Student: This site mixes exposed nonpolar side chains with charged residues and open backbone groups. How does a minibinder suit them all? The target is an (S)-ureidoglycine aminohydrolase cupin domain-containing protein.

Target sequence: MLEVKTVDKPDERRDFPRGHLEALHLTGLDFAVGTFEPGWRWSESVGPIAGTASCMVHHNGYVVQGRMHLRMDDGGEGEVGPGDVFVCPPGHDAWVVGDEQVVLYDFAGTMANEYAKS

Starting binder: QLRPMEFLFHLIDVGLAETLAELDAAMARYRARVRAKGGVSPADRREMERQERRIRRKLEAKAAQ

Predicted structure:
């Protein structure tokens, strides 16, 4: 079935220091918009709320604006900016680079999984 | 199974509870979603159990003041 939703009308929102996440729930796709202000760092903002030292979520992302630094627990590092598509495995920290707000999309759906199962 | 971003939203939901009633409601929403999705990984289940215990203890201590 065709489903259409808009980022301007999220189904859920979670706030934390210097940022928030908004979710759109579709059949077969959980989509999130992350908005992060300068000074945001996962381990300082979300970590204390979630009760973990690092983020254990697998991200499939697209950066709309701003720049984000990603650090893996195993020592891998990278920086993503506008137009970048990235995959970030579980076990990482992340922080906003510079003075621009970061906006990113997270495609937490299972479309790739569905194709792999066929 | 409950997807990683959905799990994170629930982990945050539980972490933001400010009263025992809010915690219970957050856990009920999580459990209902896990049932609807056909489960959650054993690792994520253990992590949510740890999170619930952590937040419950915090809120019980706060309520005793």

Tutor: We can compare each mutant with the best so far, the working design. All structures and binding outcomes here are computed rather than measured.

Student: With D44Y, does the binder become less sticky toward the target?

Tutor: No, it is predicted to become stickier, and D44Y enters the working design. In binder helix 3, aspartate has no lasting target contact, and tyrosine only grazes target M56. Elsewhere, binder M5 gains a backbone hydrogen bond to target D30, while binder E6 no longer sits against that like charge. The benefit may therefore be indirect.

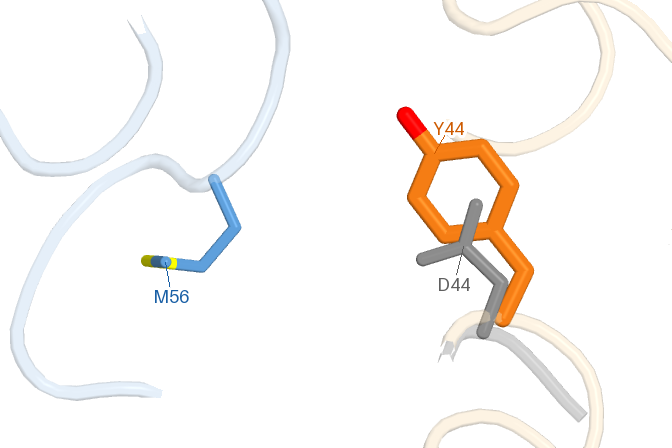
D44Y beside target M56, with the old side chain gray, the new one orange and target residues blue. Throughout, dashed lines are the polar contacts of just the one model drawn; the description keeps to bonds found in a majority of the models.

Student: Is I12Y harmful or helpful to the complex?

Tutor: Harmful, the prediction says, so isoleucine stays. From helix 1, it rests against target R14, V46 and I49. Tyrosine also reaches target F16 and L21, but binder F9 loses its backbone hydrogen bond to target R14. The larger ring may disturb its neighbors.

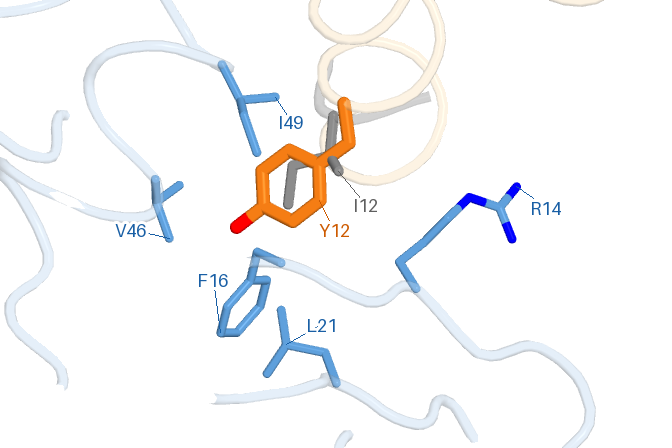
I12Y with target R14, F16, L21, V46 and I49.

Student: How does I12D look for binding?

Tutor: Very poor; predicted binding deteriorates sharply. No reliable bound arrangement emerges, so there are no new contacts to inspect. Burying a carboxylate beside target V46 and I49 is probably costly.

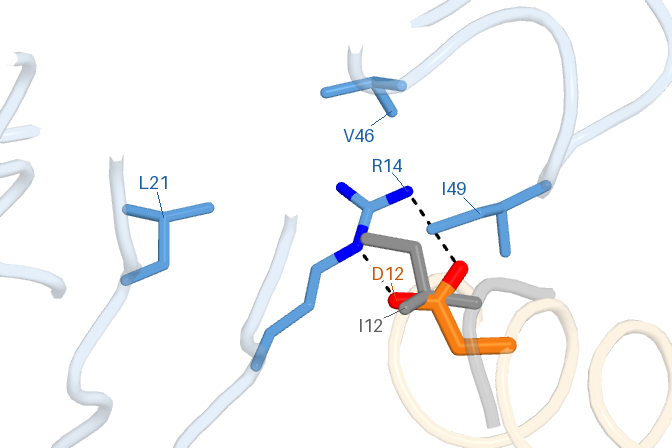
I12D with target R14, L21, V46 and I49.

Student: Does R3S make the binder less sticky?

Tutor: No, stickier in the model, and it joins D44Y. This loop arginine touches target D30, hydrogen-bonds to the target's G28 backbone and pairs with its E114. Serine instead hydrogen-bonds to D30, and binder K37 gains a salt bridge to the same aspartate. A small polar residue may leave room for that pairing.

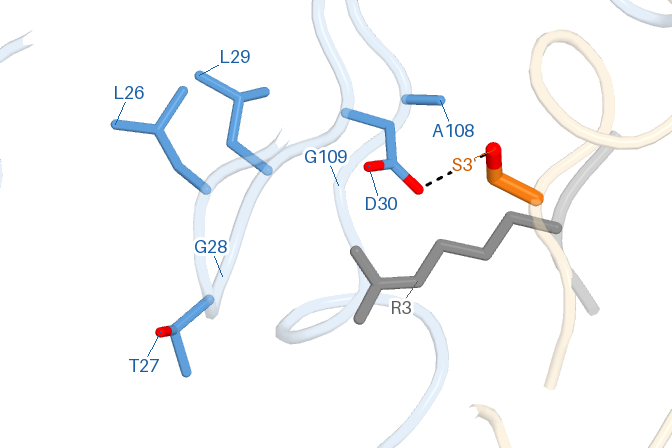
R3S with target G28, D30, A108 and G109.

Student: Does Q51M harm or help the complex?

Tutor: It is predicted to harm it greatly. Methionine keeps this helix 3 position against target A50 but cannot replace glutamine's hydrogen bond to the target's I49 backbone. Binder R54 also loses its bond to the backbone of target P48. The amide seems to anchor this edge.

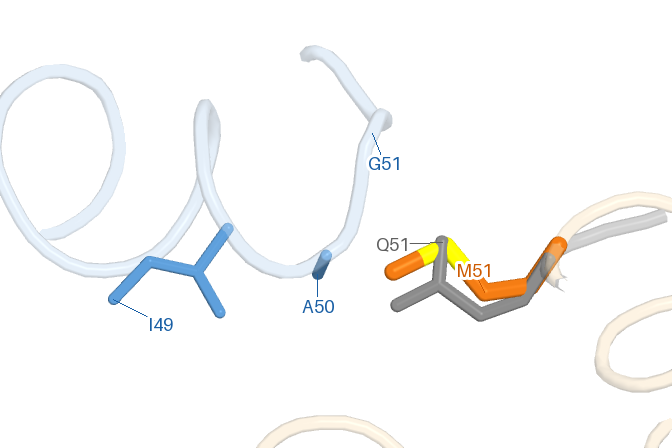
Q51M with target I49, A50 and G51.

Student: What is the binding outlook for S3D?

Tutor: Poor; modelled binding weakens. Serine's hydrogen bond to target D30 gives way to a negative charge beside another. Repulsion probably outweighs the added contact with target A108.

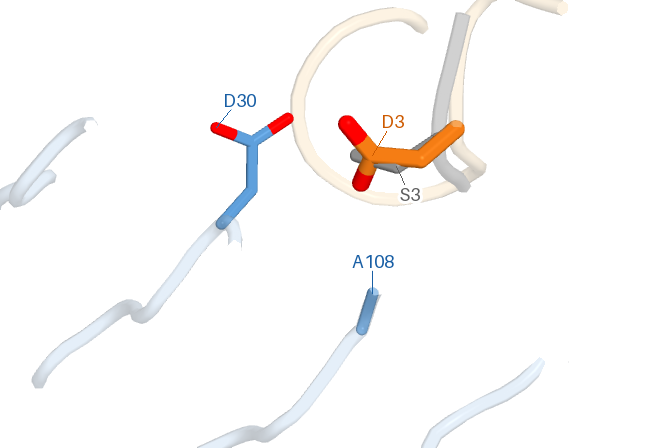
S3D with target D30 and A108.

Student: With R3S now in place, does I12Y reduce stickiness?

Tutor: Yes, the predicted loss is large. Tyrosine hydrogen-bonds to the backbone of target D15 and F16 but gives up isoleucine's contact with target V46. Binder F9 again loses its backbone bond, and binder K37 its salt bridge. New hydrogen bonds apparently cannot repay that disruption.

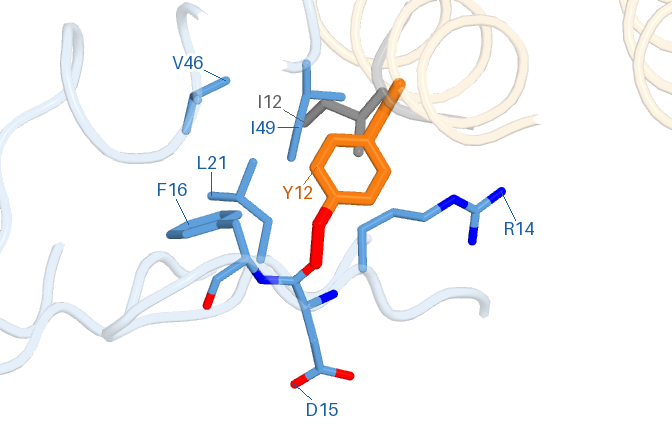
I12Y with target R14, D15, F16, V46 and I49.

Student: Is R54K a help or a hindrance?

Tutor: A hindrance to predicted binding. From helix 3, arginine hydrogen-bonds to the backbone of target P48 and I49 and lies against G51. Lysine merely brushes G51. The charge is unchanged, so arginine's reach and branched donor group probably matter.

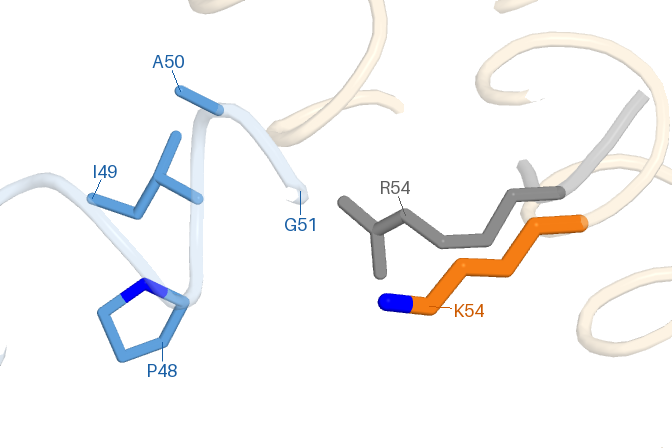
R54K with target P48, I49, A50 and G51.

Student: How does binding fare with I12K?

Tutor: Far worse in the prediction, which cannot place the binder with confidence. Isoleucine nestles among target R14, F16, V46 and I49. Lysine would bring a positive charge to a largely nonpolar patch beside an arginine. Neither charge seems welcome here.

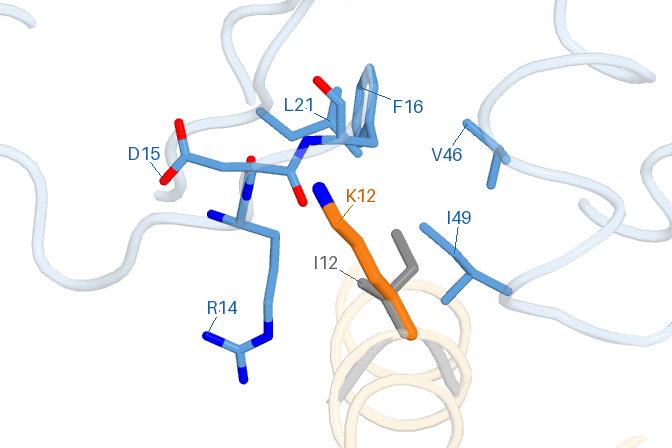
I12K laid onto the earlier design's pose, with target R14, F16, V46 and I49.

Student: Is the F9W mutant less sticky?

Tutor: Yes, much less, as modelled. In helix 1, phenylalanine lies across target strand residues E12, R14, L21, E22 and A23. Tryptophan trades target E12 for R13, and binder I12 loses touch with target F16. The larger ring may fit this surface awkwardly.

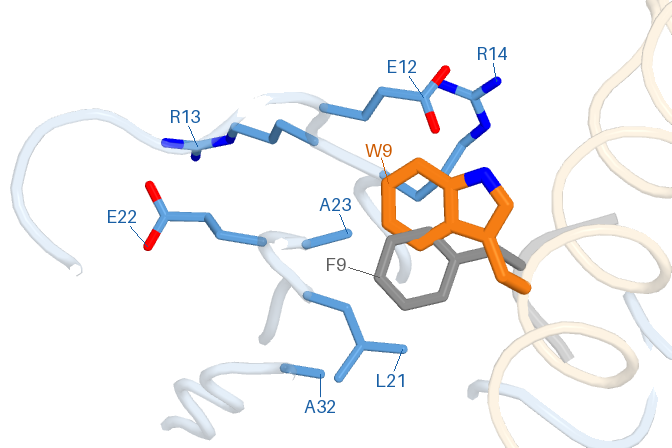
F9W with target E12, R13, R14, L21, E22 and A23.

Student: Is M5Y good or bad for the complex?

Tutor: Bad, by prediction. This helix 1 methionine touches target L21 and D106. Tyrosine adds target A32, V57 and A108, plus hydrogen bonds to D30 and D106. However, binder I12 loses target F16 and V46, so the local gains may cost packing farther along the helix.

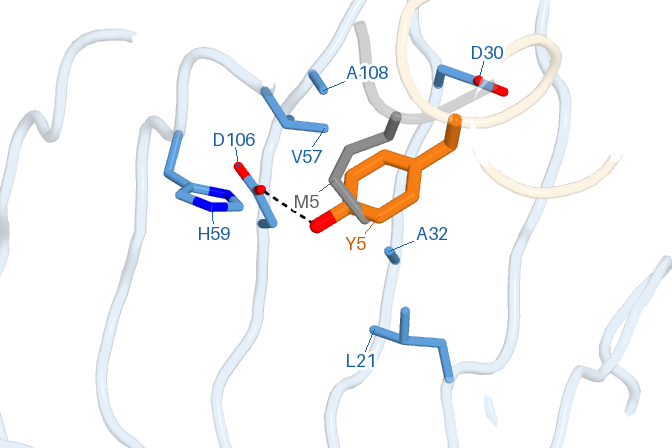
M5Y with target L21, D30, A32, V57, D106 and A108.

Student: How does L11W look for binding?

Tutor: Promising: predicted binding improves, and the working design becomes R3S/L11W/D44Y. Leucine, in helix 1, touches only target A50. Tryptophan keeps that contact and extends to target W42, C55, M56 and V57. Its broad ring probably covers nonpolar surface that leucine leaves exposed.

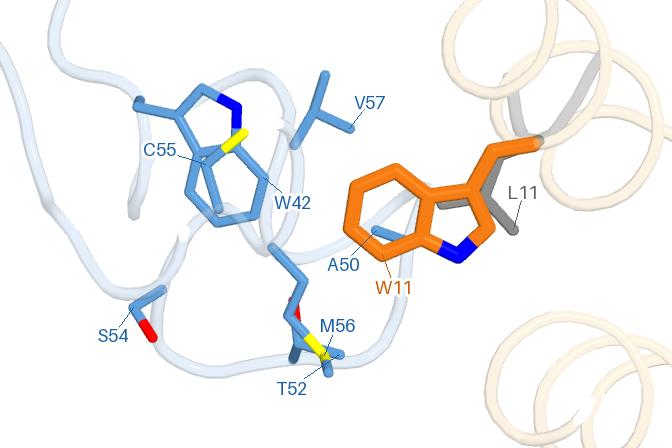
L11W with target W42, A50, C55, M56 and V57.

Student: Does S3N cost any stickiness?

Tutor: No, it is predicted to be about equally sticky, and serine stays. Asparagine preserves the hydrogen bond to target D30 and touches target A108, although binder K37 loses its salt bridge. These changes may roughly cancel.

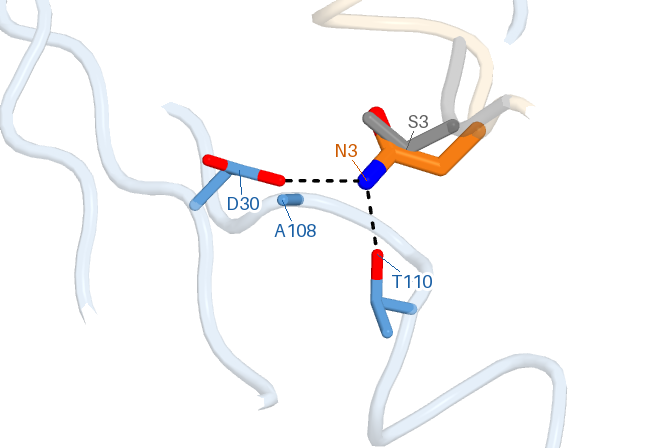
S3N with target D30, A108 and T110.

Student: Is Q51V harmful or helpful?

Tutor: Harmful in the model. Like methionine, valine retains contact with target A50 but has no side-chain donor for the target's I49 backbone. Binder R50 also loses its bond to the backbone of target G51. Packing alone again seems insufficient.

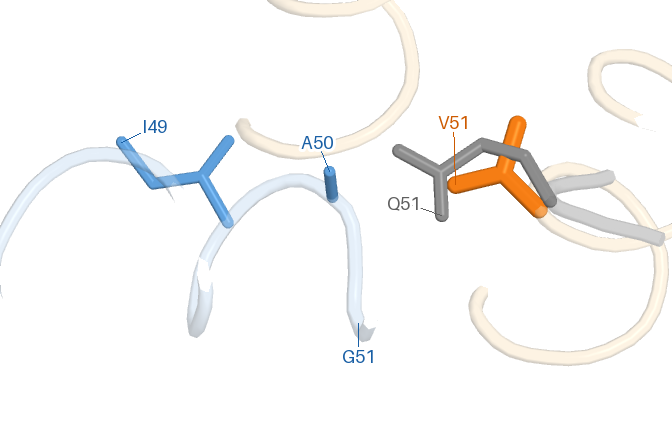
Q51V with target I49, A50 and G51.

Student: What are the prospects for K37H?

Tutor: Very poor; computed binding falls steeply. Lysine reaches from helix 2 to form a salt bridge with target D30. Histidine, shorter and mostly neutral, makes no persistent target contact. S3N loses that bridge with little effect, though, so the bridge alone does not explain this drop.

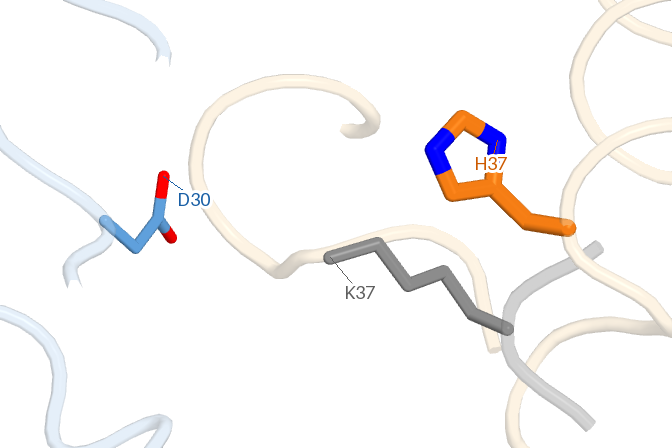
K37H with target D30.

Student: With F9Y, does the binder stick less well?

Tutor: Yes, it is expected to stick far less well. Tyrosine keeps target R14, L21 and A23 and gains a backbone hydrogen bond to R14, but loses E12 and E22. Its hydroxyl may be hard to accommodate. Together with F9W, this suggests a close fit around phenylalanine.

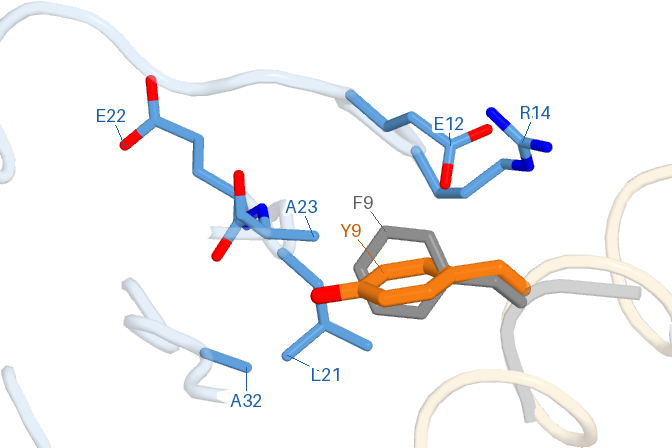
F9Y with target E12, R14, L21, E22 and A23.

Student: Does P4Y help or hurt the complex?

Tutor: It hurts badly in the prediction. Proline, at the start of helix 1, sits against target H58 and A108. Tyrosine exchanges H58 for target V57, and the binder shifts, separating its F7 from target V57 and its L8 from target L21. Compact, rigid proline may help seat the helix.

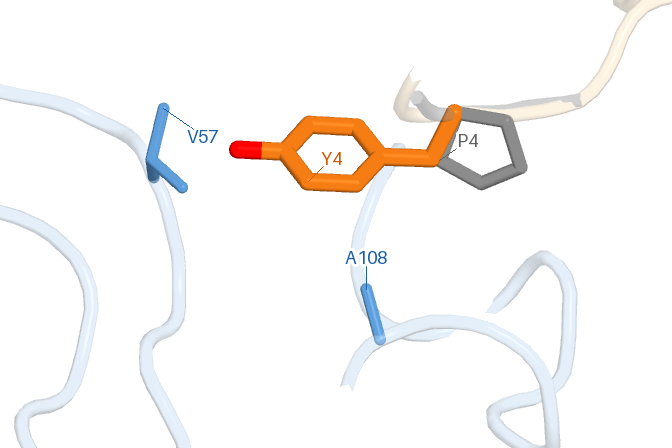
P4Y with target V57 and A108, the old binder laid onto the new pose.

Student: Which design comes out best overall?

Tutor: R3S/L11W/D44Y, which is predicted to bind far better than the start and has a confidently modelled interface.

Its sequence: QLSPMEFLFHWIDVGLAETLAELDAAMARYRARVRAKGGVSPAYRREMERQERRIRRKLEAKAAQ

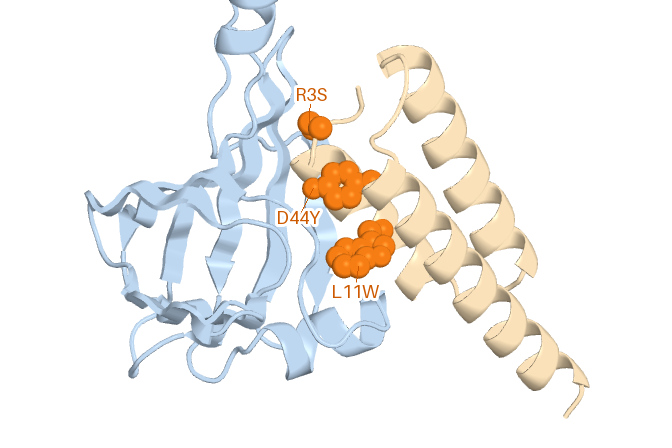
The final complex, with the target pale blue, the binder pale orange and the side chains changed by R3S/L11W/D44Y as orange spheres.

Student: So what does this target want from a binder?

Tutor: The predictions favor a closely fitted nonpolar face on helix 1: proline at 4, methionine at 5, phenylalanine at 9 and isoleucine at 12. Extra bulk pays at 11, where tryptophan spans the patch around target W42 and M56. Tyrosine is preferred to aspartate at binder position 44, and in the final model it touches target V57 and hydrogen-bonds to the target's H58 backbone.

Around that face, they favor specific polar partners. Target D30 suits a small neutral donor at binder position 3 and lysine at 37, while the target backbone at P48 and I49 suits binder Q51 and R54. They argue against charge or tyrosine at 12, larger rings at 9, tyrosine at 4 or 5, aspartate at 3, histidine at 37, and replacements at 51 or 54 that give up those backbone hydrogen bonds.